# Substitutions in an antibody Fv against a Rap1a domain protein

Our target was the Rap1a immunity protein domain-containing protein from Erythrobacteraceae: MRAATLTIAAALAFAAPLHAQQGEDYTPAFSAEDDLDCAIFIGAIMAEMEAEMTPDNQIGLTSALTYFVGRYEAQRGTDLMQAFTDRYPVYLQRNPAEIEQTCSVRMRSFAARLQVSGSALTRLQPPRPAQQGDTAPQE

Our starting Fv, with heavy (HC) and light (LC) chains each numbered sequentially: VH: QITLKESGPTLVKPTQTLTLTCTFSGFSLTSIVVGVSWIRQPPGKALEWLALIYGNDNKYNNPSLKSRLTVTKDTSKNQVVLTMTNMDPVDTATYYCARIQPMIGLLYWGQGTLVTVSS VL: DIQMTQSPSSLSTSVGDRVTITCRASQGKNGQYAWYQQKPGKAPKLLIYEATWRQSGVASRFSGSGSGTDFTFTISSLQPEDVATYFCQQHNANGTTFGQGTKLEIK

Folding the sequences together gives this model.
Amino acid sequence: MRAATLTIAAALAFAAPLHAQQGEDYTPAFSAEDDLDCAIFIGAIMAEMEAEMTPDNQIGLTSALTYFVGRYEAQRGTDLMQAFTDRYPVYLQRNPAEIEQTCSVRMRSFAARLQVSGSALTRLQPPRPAQQGDTAPQE
Amino acid sequence: QITLKESGPTLVKPTQTLTLTCTFSGFSLTSIVVGVSWIRQPPGKALEWLALIYGNDNKYNNPSLKSRLTVTKDTSKNQVVLTMTNMDPVDTATYYCARIQPMIGLLYWGQGTLVTVSS
Amino acid sequence: DIQMTQSPSSLSTSVGDRVTITCRASQGKNGQYAWYQQKPGKAPKLLIYEATWRQSGVASRFSGSGSGTDFTFTISSLQPEDVATYFCQQHNANGTTFGQGTKLEIK
Repeated sequence: MRAATLTIAAALAFAAPLHAQQGEDYTPAFSAEDDLDCAIFIGAIMAEMEAEMTPDNQIGLTSALTYFVGRYEAQRGTDLMQAFTDRYPVYLQRNPAEIEQTCSVRMRSFAARLQVSGSALTRLQPPRPAQQGDTAPQE
Repeated sequence: QITLKESGPTLVKPTQTLTLTCTFSGFSLTSIVVGVSWIRQPPGKALEWLALIYGNDNKYNNPSLKSRLTVTKDTSKNQVVLTMTNMDPVDTATYYCARIQPMIGLLYWGQGTLVTVSS
Repeated sequence: DIQMTQSPSSLSTSVGDRVTITCRASQGKNGQYAWYQQKPGKAPKLLIYEATWRQSGVASRFSGSGSGTDFTFTISSLQPEDVATYFCQQHNANGTTFGQGTKLEIK
């Protein structure tokens, strides 16, 4: 509970105005099918990472996966299993390096926007009692 | 356990064609997100990427060498083959094959094989 | 064609020192960046991918940072076992390019 909130609040430690941090990445038009391809790609990467998966990159990749699925469903609003089944043959014919470059940039942009938004929210929180616990454990 | 191993001649004469085979185990080269890459390193010098083939048969060659390079795979044998024509003494290097995954890079490498090009 | 300019080409410093190696790509600000360690007679070992993500089993003293075309690799406190050559790499839709390497030694 508090840990999940602190994960977002830790991202907030880089406190910059939302507008100053946003808009640094590209925003070309992407179809819902492009979003679905990114979801398939990230899922395949996670499956191939196996023992190389760390908690941090699992969180990052899962967040990106759900981001792309959410974008797809907002535009098509249909049976996700059918969407994957229909798209997979087309996905298999695409250039993997192109998918990698595009999806990785979009994933990093999403992560950055989350961090900026989290920072803004931390600045809106009421001040915490700060008298105790500052650097108390020195040992 | 993922392993890769390079095999082929260790001595080649100038103008001859080099053929190297990468034999791997612990995975199949059938996925769009898995590939096998060839990299070389002249003694004491930088790594140089040569070629790459993905599980969907998409192939990419280093443009500075592309007319000399051919990369193919045999999925049933878990093998990738590099062919490099018109060898020259400057092509003397250790040749590696490595498993590549988009976004991650070259995590699993073979031990490498030294190929010497001389008369 | 993308060129990777890695700096410095060699570095000699002391155990416990902070080490910084930089890499600049001529273009392709959205490429994938990685850092490799190579010891004599061995294949390179992946340390950092996606510019900042540490590979499993890599010591926490190794880190990567940067954006666009300028990237930095840091060893926070040099250890004797860190003597090696370090390479940066960019991977993008058109292929892979390595930096020329930084040979790291201990005084």

Every structure and binding outcome here was predicted by modelling, not measured.

## HC N56D/LC G31N

When HC N56D/LC G31N was introduced into the starting design, our first reference, predicted binding was greatly weakened. HC N56, in CDR-H2, had hydrogen-bonded to the backbone of target R94, while LC G31, in CDR-L1, had grazed target R108. The variant could not be placed reliably. Aspartate may have removed a needed hydrogen-bond donor, or asparagine may have crowded a site suited to glycine. We kept neither.

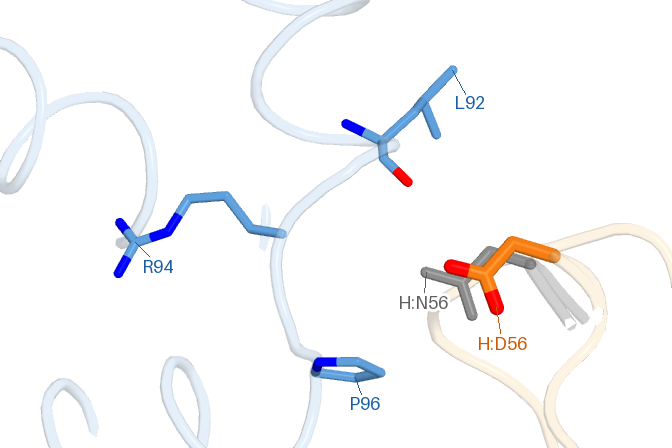
HC N56D laid onto the reference pose near target L92, R94 and P96, with the old side chain gray, the new one orange and target residues blue. Here and below, any dashes link polar atoms that lie close in one sampled model; only those that persist from model to model count as bonds in the text.

## LC A93W

Computationally, the binder carrying LC A93W bound comparably to the reference. In CDR-L3, tryptophan kept alanine's contact with target A97 but lost the backbone hydrogen bond to target Q101. The pose moved: HC Q101 gained a hydrogen bond to the backbone of target E48, while HC P102 and M103 lost some packing. Perhaps these changes cancelled out. Alanine stayed.

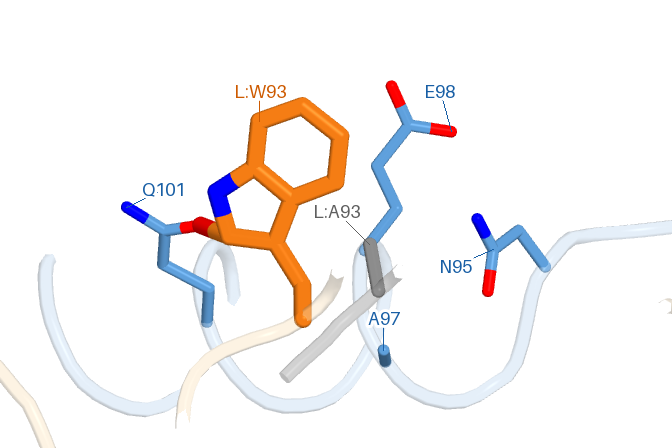
LC A93W beside target N95, A97, E98 and Q101.

## LC H91R

Predicted binding under LC H91R was improved. This CDR-L3 histidine had hydrogen-bonded to target E100, and arginine made that a salt bridge. A dependable positive charge probably suited the carboxylate better than a mostly neutral ring did. Elsewhere, HC Y60 settled against target N95, and HC V33 left target I45. This variant became the reference.

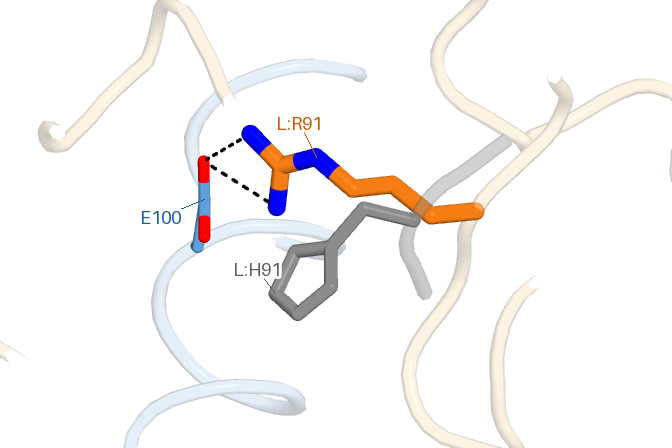
LC H91R with target E100.

## LC W53M

Modelled in complex with the target, the LC W53M variant seemed no different as a binder. The CDR-L2 tryptophan had rested against target D56 and N57, whereas methionine found no lasting partner. So the ring apparently contributed little, although a new contact between HC Y54 and target A97 may have compensated. The reference stood.

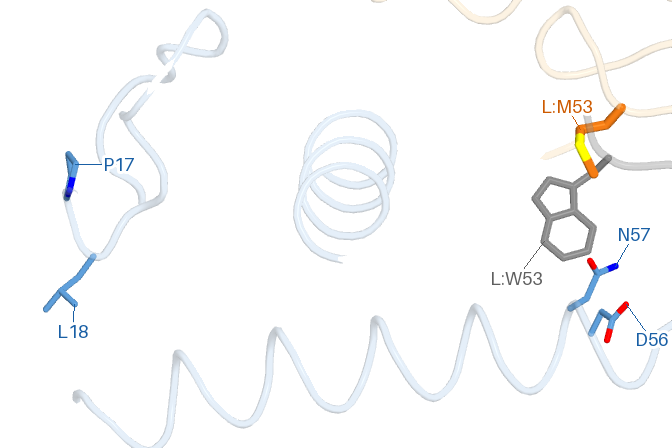
LC W53M near target P17, L18, D56 and N57.

## LC Q32H

Relative to the reference, LC Q32H did not appreciably alter the predicted association. Glutamine, in CDR-L1, had hydrogen-bonded to target E100 and S104; histidine preserved only the packing against E100. Those bonds may have been worth little more than the bonds to water they replaced. We retained glutamine.

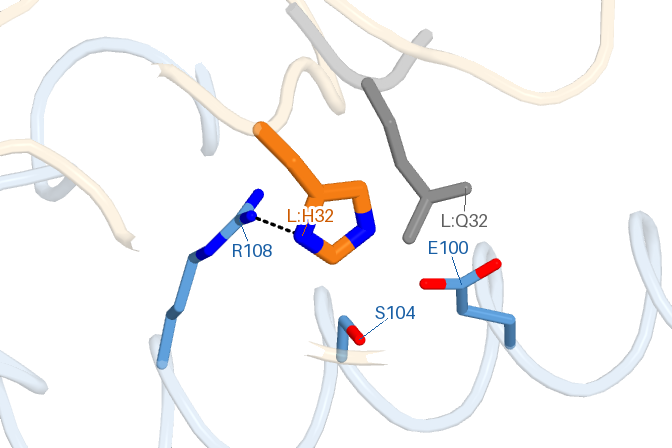
LC Q32H with target E100, S104 and R108.

## HC P102I/LC N30D

The HC P102I/LC N30D variant was predicted to associate less readily than the reference. Isoleucine, in CDR-H3, kept proline's contact with target I45 and added target F41, P96 and E100. In CDR-L1, aspartate stayed against target V105, but the backbone hydrogen bond to target R108 disappeared.

Why was the extra packing not enough? Losing proline's rigidity, losing that bond or adding a negative charge could each have been costly, and the pair could not tell us which. Both substitutions were dropped.

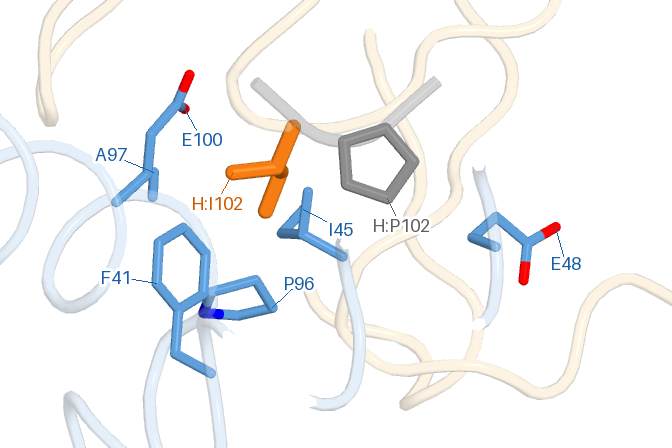
HC P102I among target F41, I45, P96 and E100.

## LC Q32Y/R91K

When LC Q32Y/R91K was introduced, computed binding was left essentially unchanged. Tyrosine gave up glutamine's hydrogen bonds and only brushed target E100 and R108, while lysine maintained the salt bridge to target E100. That suggested that charge mattered more at LC 91 than arginine's particular shape, though lysine was not tested alone. Neither substitution went forward.

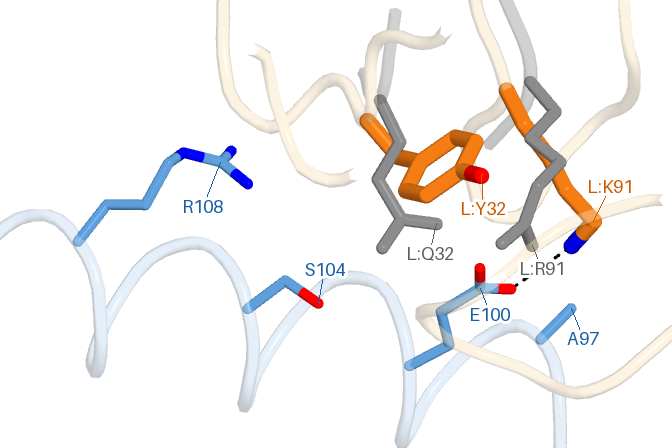
LC Q32Y/R91K near target A97, E100, S104 and R108.

## LC K29N

Computationally, the LC K29N binder was on a par with the reference. This CDR-L1 lysine had only skimmed target E24, and asparagine made no consistent contact. LC Q32 also lost its hydrogen bond to target E100. So marginal a charge pairing presumably left little to lose. Lysine remained.

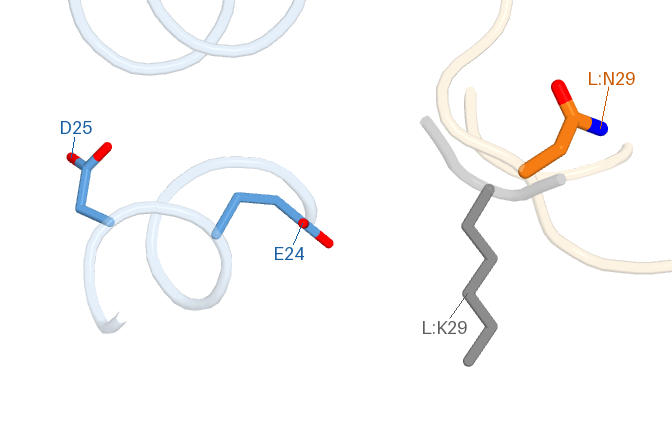
LC K29N beside target E24 and D25.

## HC Y60F

Predicted binding under HC Y60F was preserved. Removing this CDR-H2 hydroxyl removed a hydrogen bond to target N95, while the ring still leaned on that residue. The hydroxyl therefore looked dispensable, and the reference was unchanged.

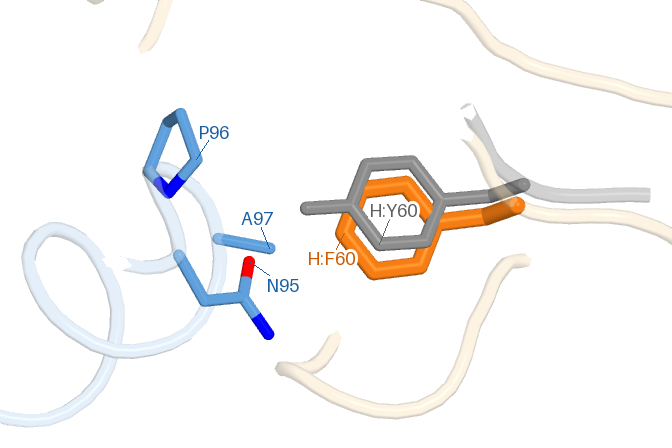
HC Y60F with target N95, P96 and A97.

## HC S31E

In the modelled complex, the HC S31E variant seemed about as strong a binder as the reference. Serine, in CDR-H1, had made glancing contact with target E48, and glutamate put a like charge nearby. You might have expected repulsion to cost something, and the contacts did not explain why it did not. We kept serine.

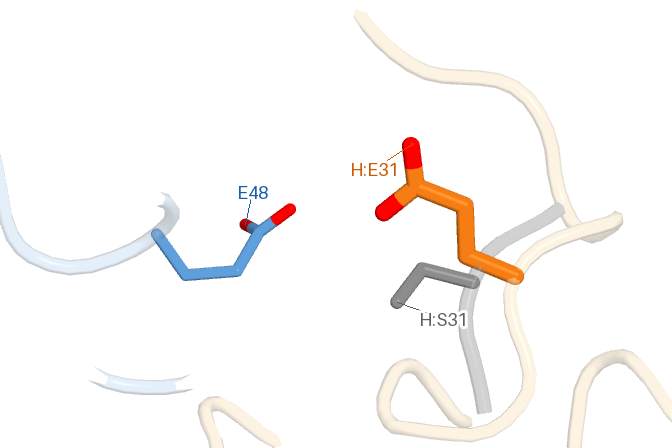
HC S31E next to target E48.

## HC Y60I/LC S56T

Relative to the reference, HC Y60I/LC S56T strengthened the predicted association. Isoleucine surrendered tyrosine's hydrogen bond and packing with target N95, and scarcely reached target A97. Threonine, in CDR-L2, lay at the fringe of target E52 and T54, just as serine had. Meanwhile, HC Y54 gained contact with target A97, and LC W53 lost target N57.

These contacts offered no clear explanation, and neither substitution could take the credit alone. Both entered the new reference.

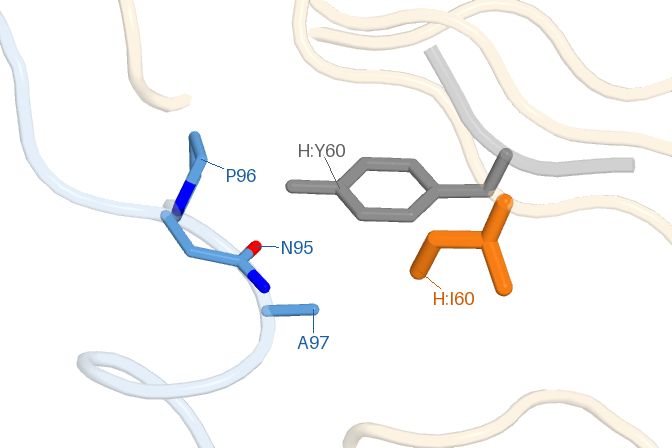
HC Y60I with target N95, P96 and A97.

## LC A51M/A93Y

The LC A51M/A93Y variant was predicted to associate about as readily as the reference. LC 51, in CDR-L2, had no stable target contact before or after. At LC 93, tyrosine reproduced alanine's contacts with target A97, E98 and Q101, including the backbone hydrogen bond. Additions elsewhere, such as a hydrogen bond from LC T56 to the backbone of target E52, brought no evident benefit. Both alanines stayed.

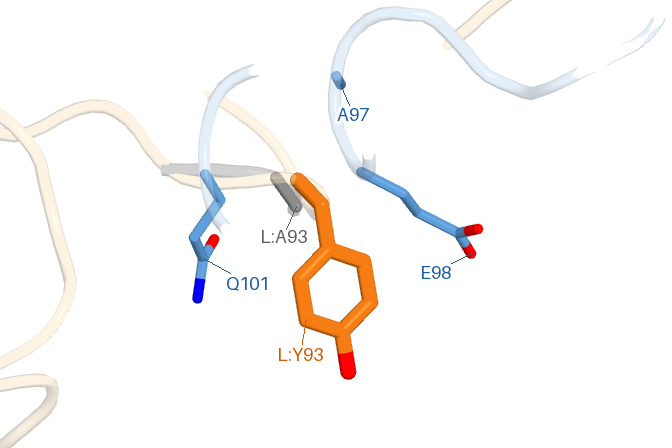
LC A93Y beside target A97, E98 and Q101.

## HC M103F

When HC M103F was introduced, predicted binding was greatly improved. Methionine, in CDR-H3, had lain against target I45, E100 and M107. Phenylalanine kept those contacts and the backbone hydrogen bond to E100, and also reached target F41, I42, L61, C103 and S104. The broad, rigid ring probably filled this largely hydrophobic pocket between helices more completely.

The pose also adjusted. HC S31 gained a hydrogen bond to target E48, HC N58 bonded to the backbone of target Q93, and HC I2 met target E52, while HC V33 and V34 lost some packing. This variant became the reference.

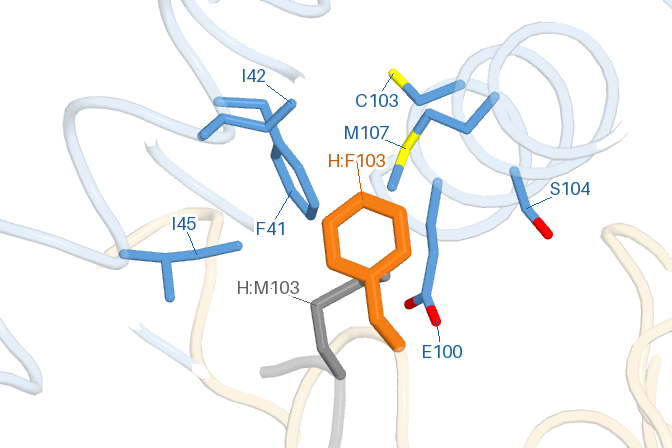
HC M103F among target F41, I42, I45, E100, C103, S104 and M107.

## LC A93Y

Computationally, the binder carrying LC A93Y bound comparably to this new reference. Tyrosine kept the backbone hydrogen bond to target Q101, added one to target N95, and exchanged contact with target Y26 for A97. HC P102, however, lost contact with target F41. Extra bulk here again seemed to offer no net gain, so we kept alanine.

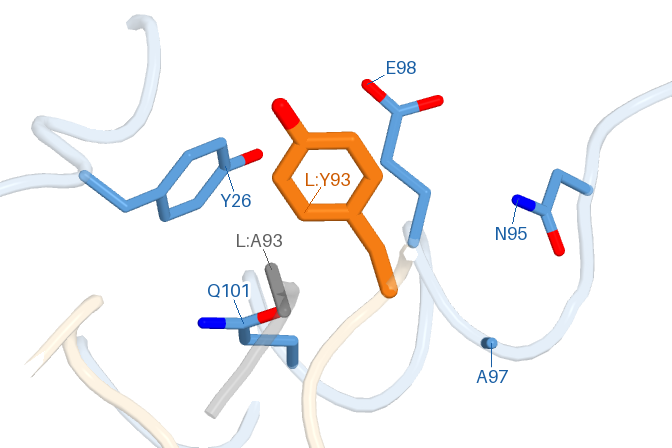
LC A93Y near target Y26, N95, A97, E98 and Q101.

## HC Y60I/M103F with LC S56T/H91R

The best design overall, predicted to bind far better than the start, carried these four substitutions: VH: QITLKESGPTLVKPTQTLTLTCTFSGFSLTSIVVGVSWIRQPPGKALEWLALIYGNDNKINNPSLKSRLTVTKDTSKNQVVLTMTNMDPVDTATYYCARIQPFIGLLYWGQGTLVTVSS VL: DIQMTQSPSSLSTSVGDRVTITCRASQGKNGQYAWYQQKPGKAPKLLIYEATWRQTGVASRFSGSGSGTDFTFTISSLQPEDVATYFCQQRNANGTTFGQGTKLEIK

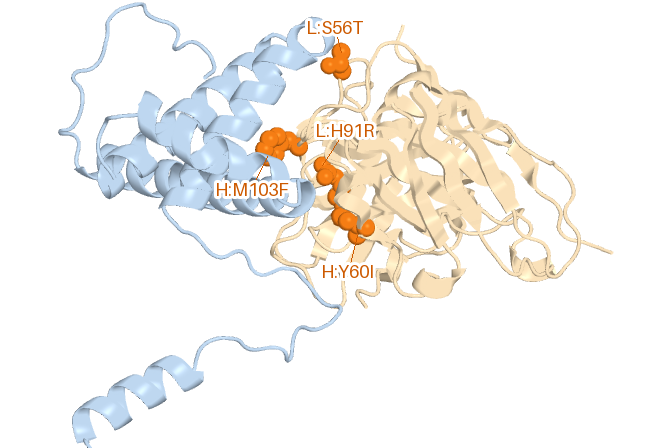
The final complex, with the target pale blue, the binder pale orange, and the HC Y60I/M103F and LC S56T/H91R side chains as orange spheres.

So what did this target want? Most clearly, the predictions favored an aromatic ring at HC 103, in the pocket lined by target F41, I45, L61 and M107, and a positive charge at LC 91, opposite target E100. Around them, hydrophobic HC I32, V33 and P102 covered nonpolar surface, HC N56 and N58 offered amides to the target backbone around R94, and HC R99 and LC E50 paired with target E52 and R108, respectively. HC I60 and LC T56 were favored as a pair, for unclear reasons.

The predictions tolerated the substitutions tried at HC 31 and LC 29, 32, 51, 53 and 93, without rewarding them. They disfavored HC P102I/LC N30D and, especially, HC N56D/LC G31N. Each pair replaced a hydrogen-bonded asparagine with aspartate and removed a loop proline or glycine, so those were the combinations to avoid.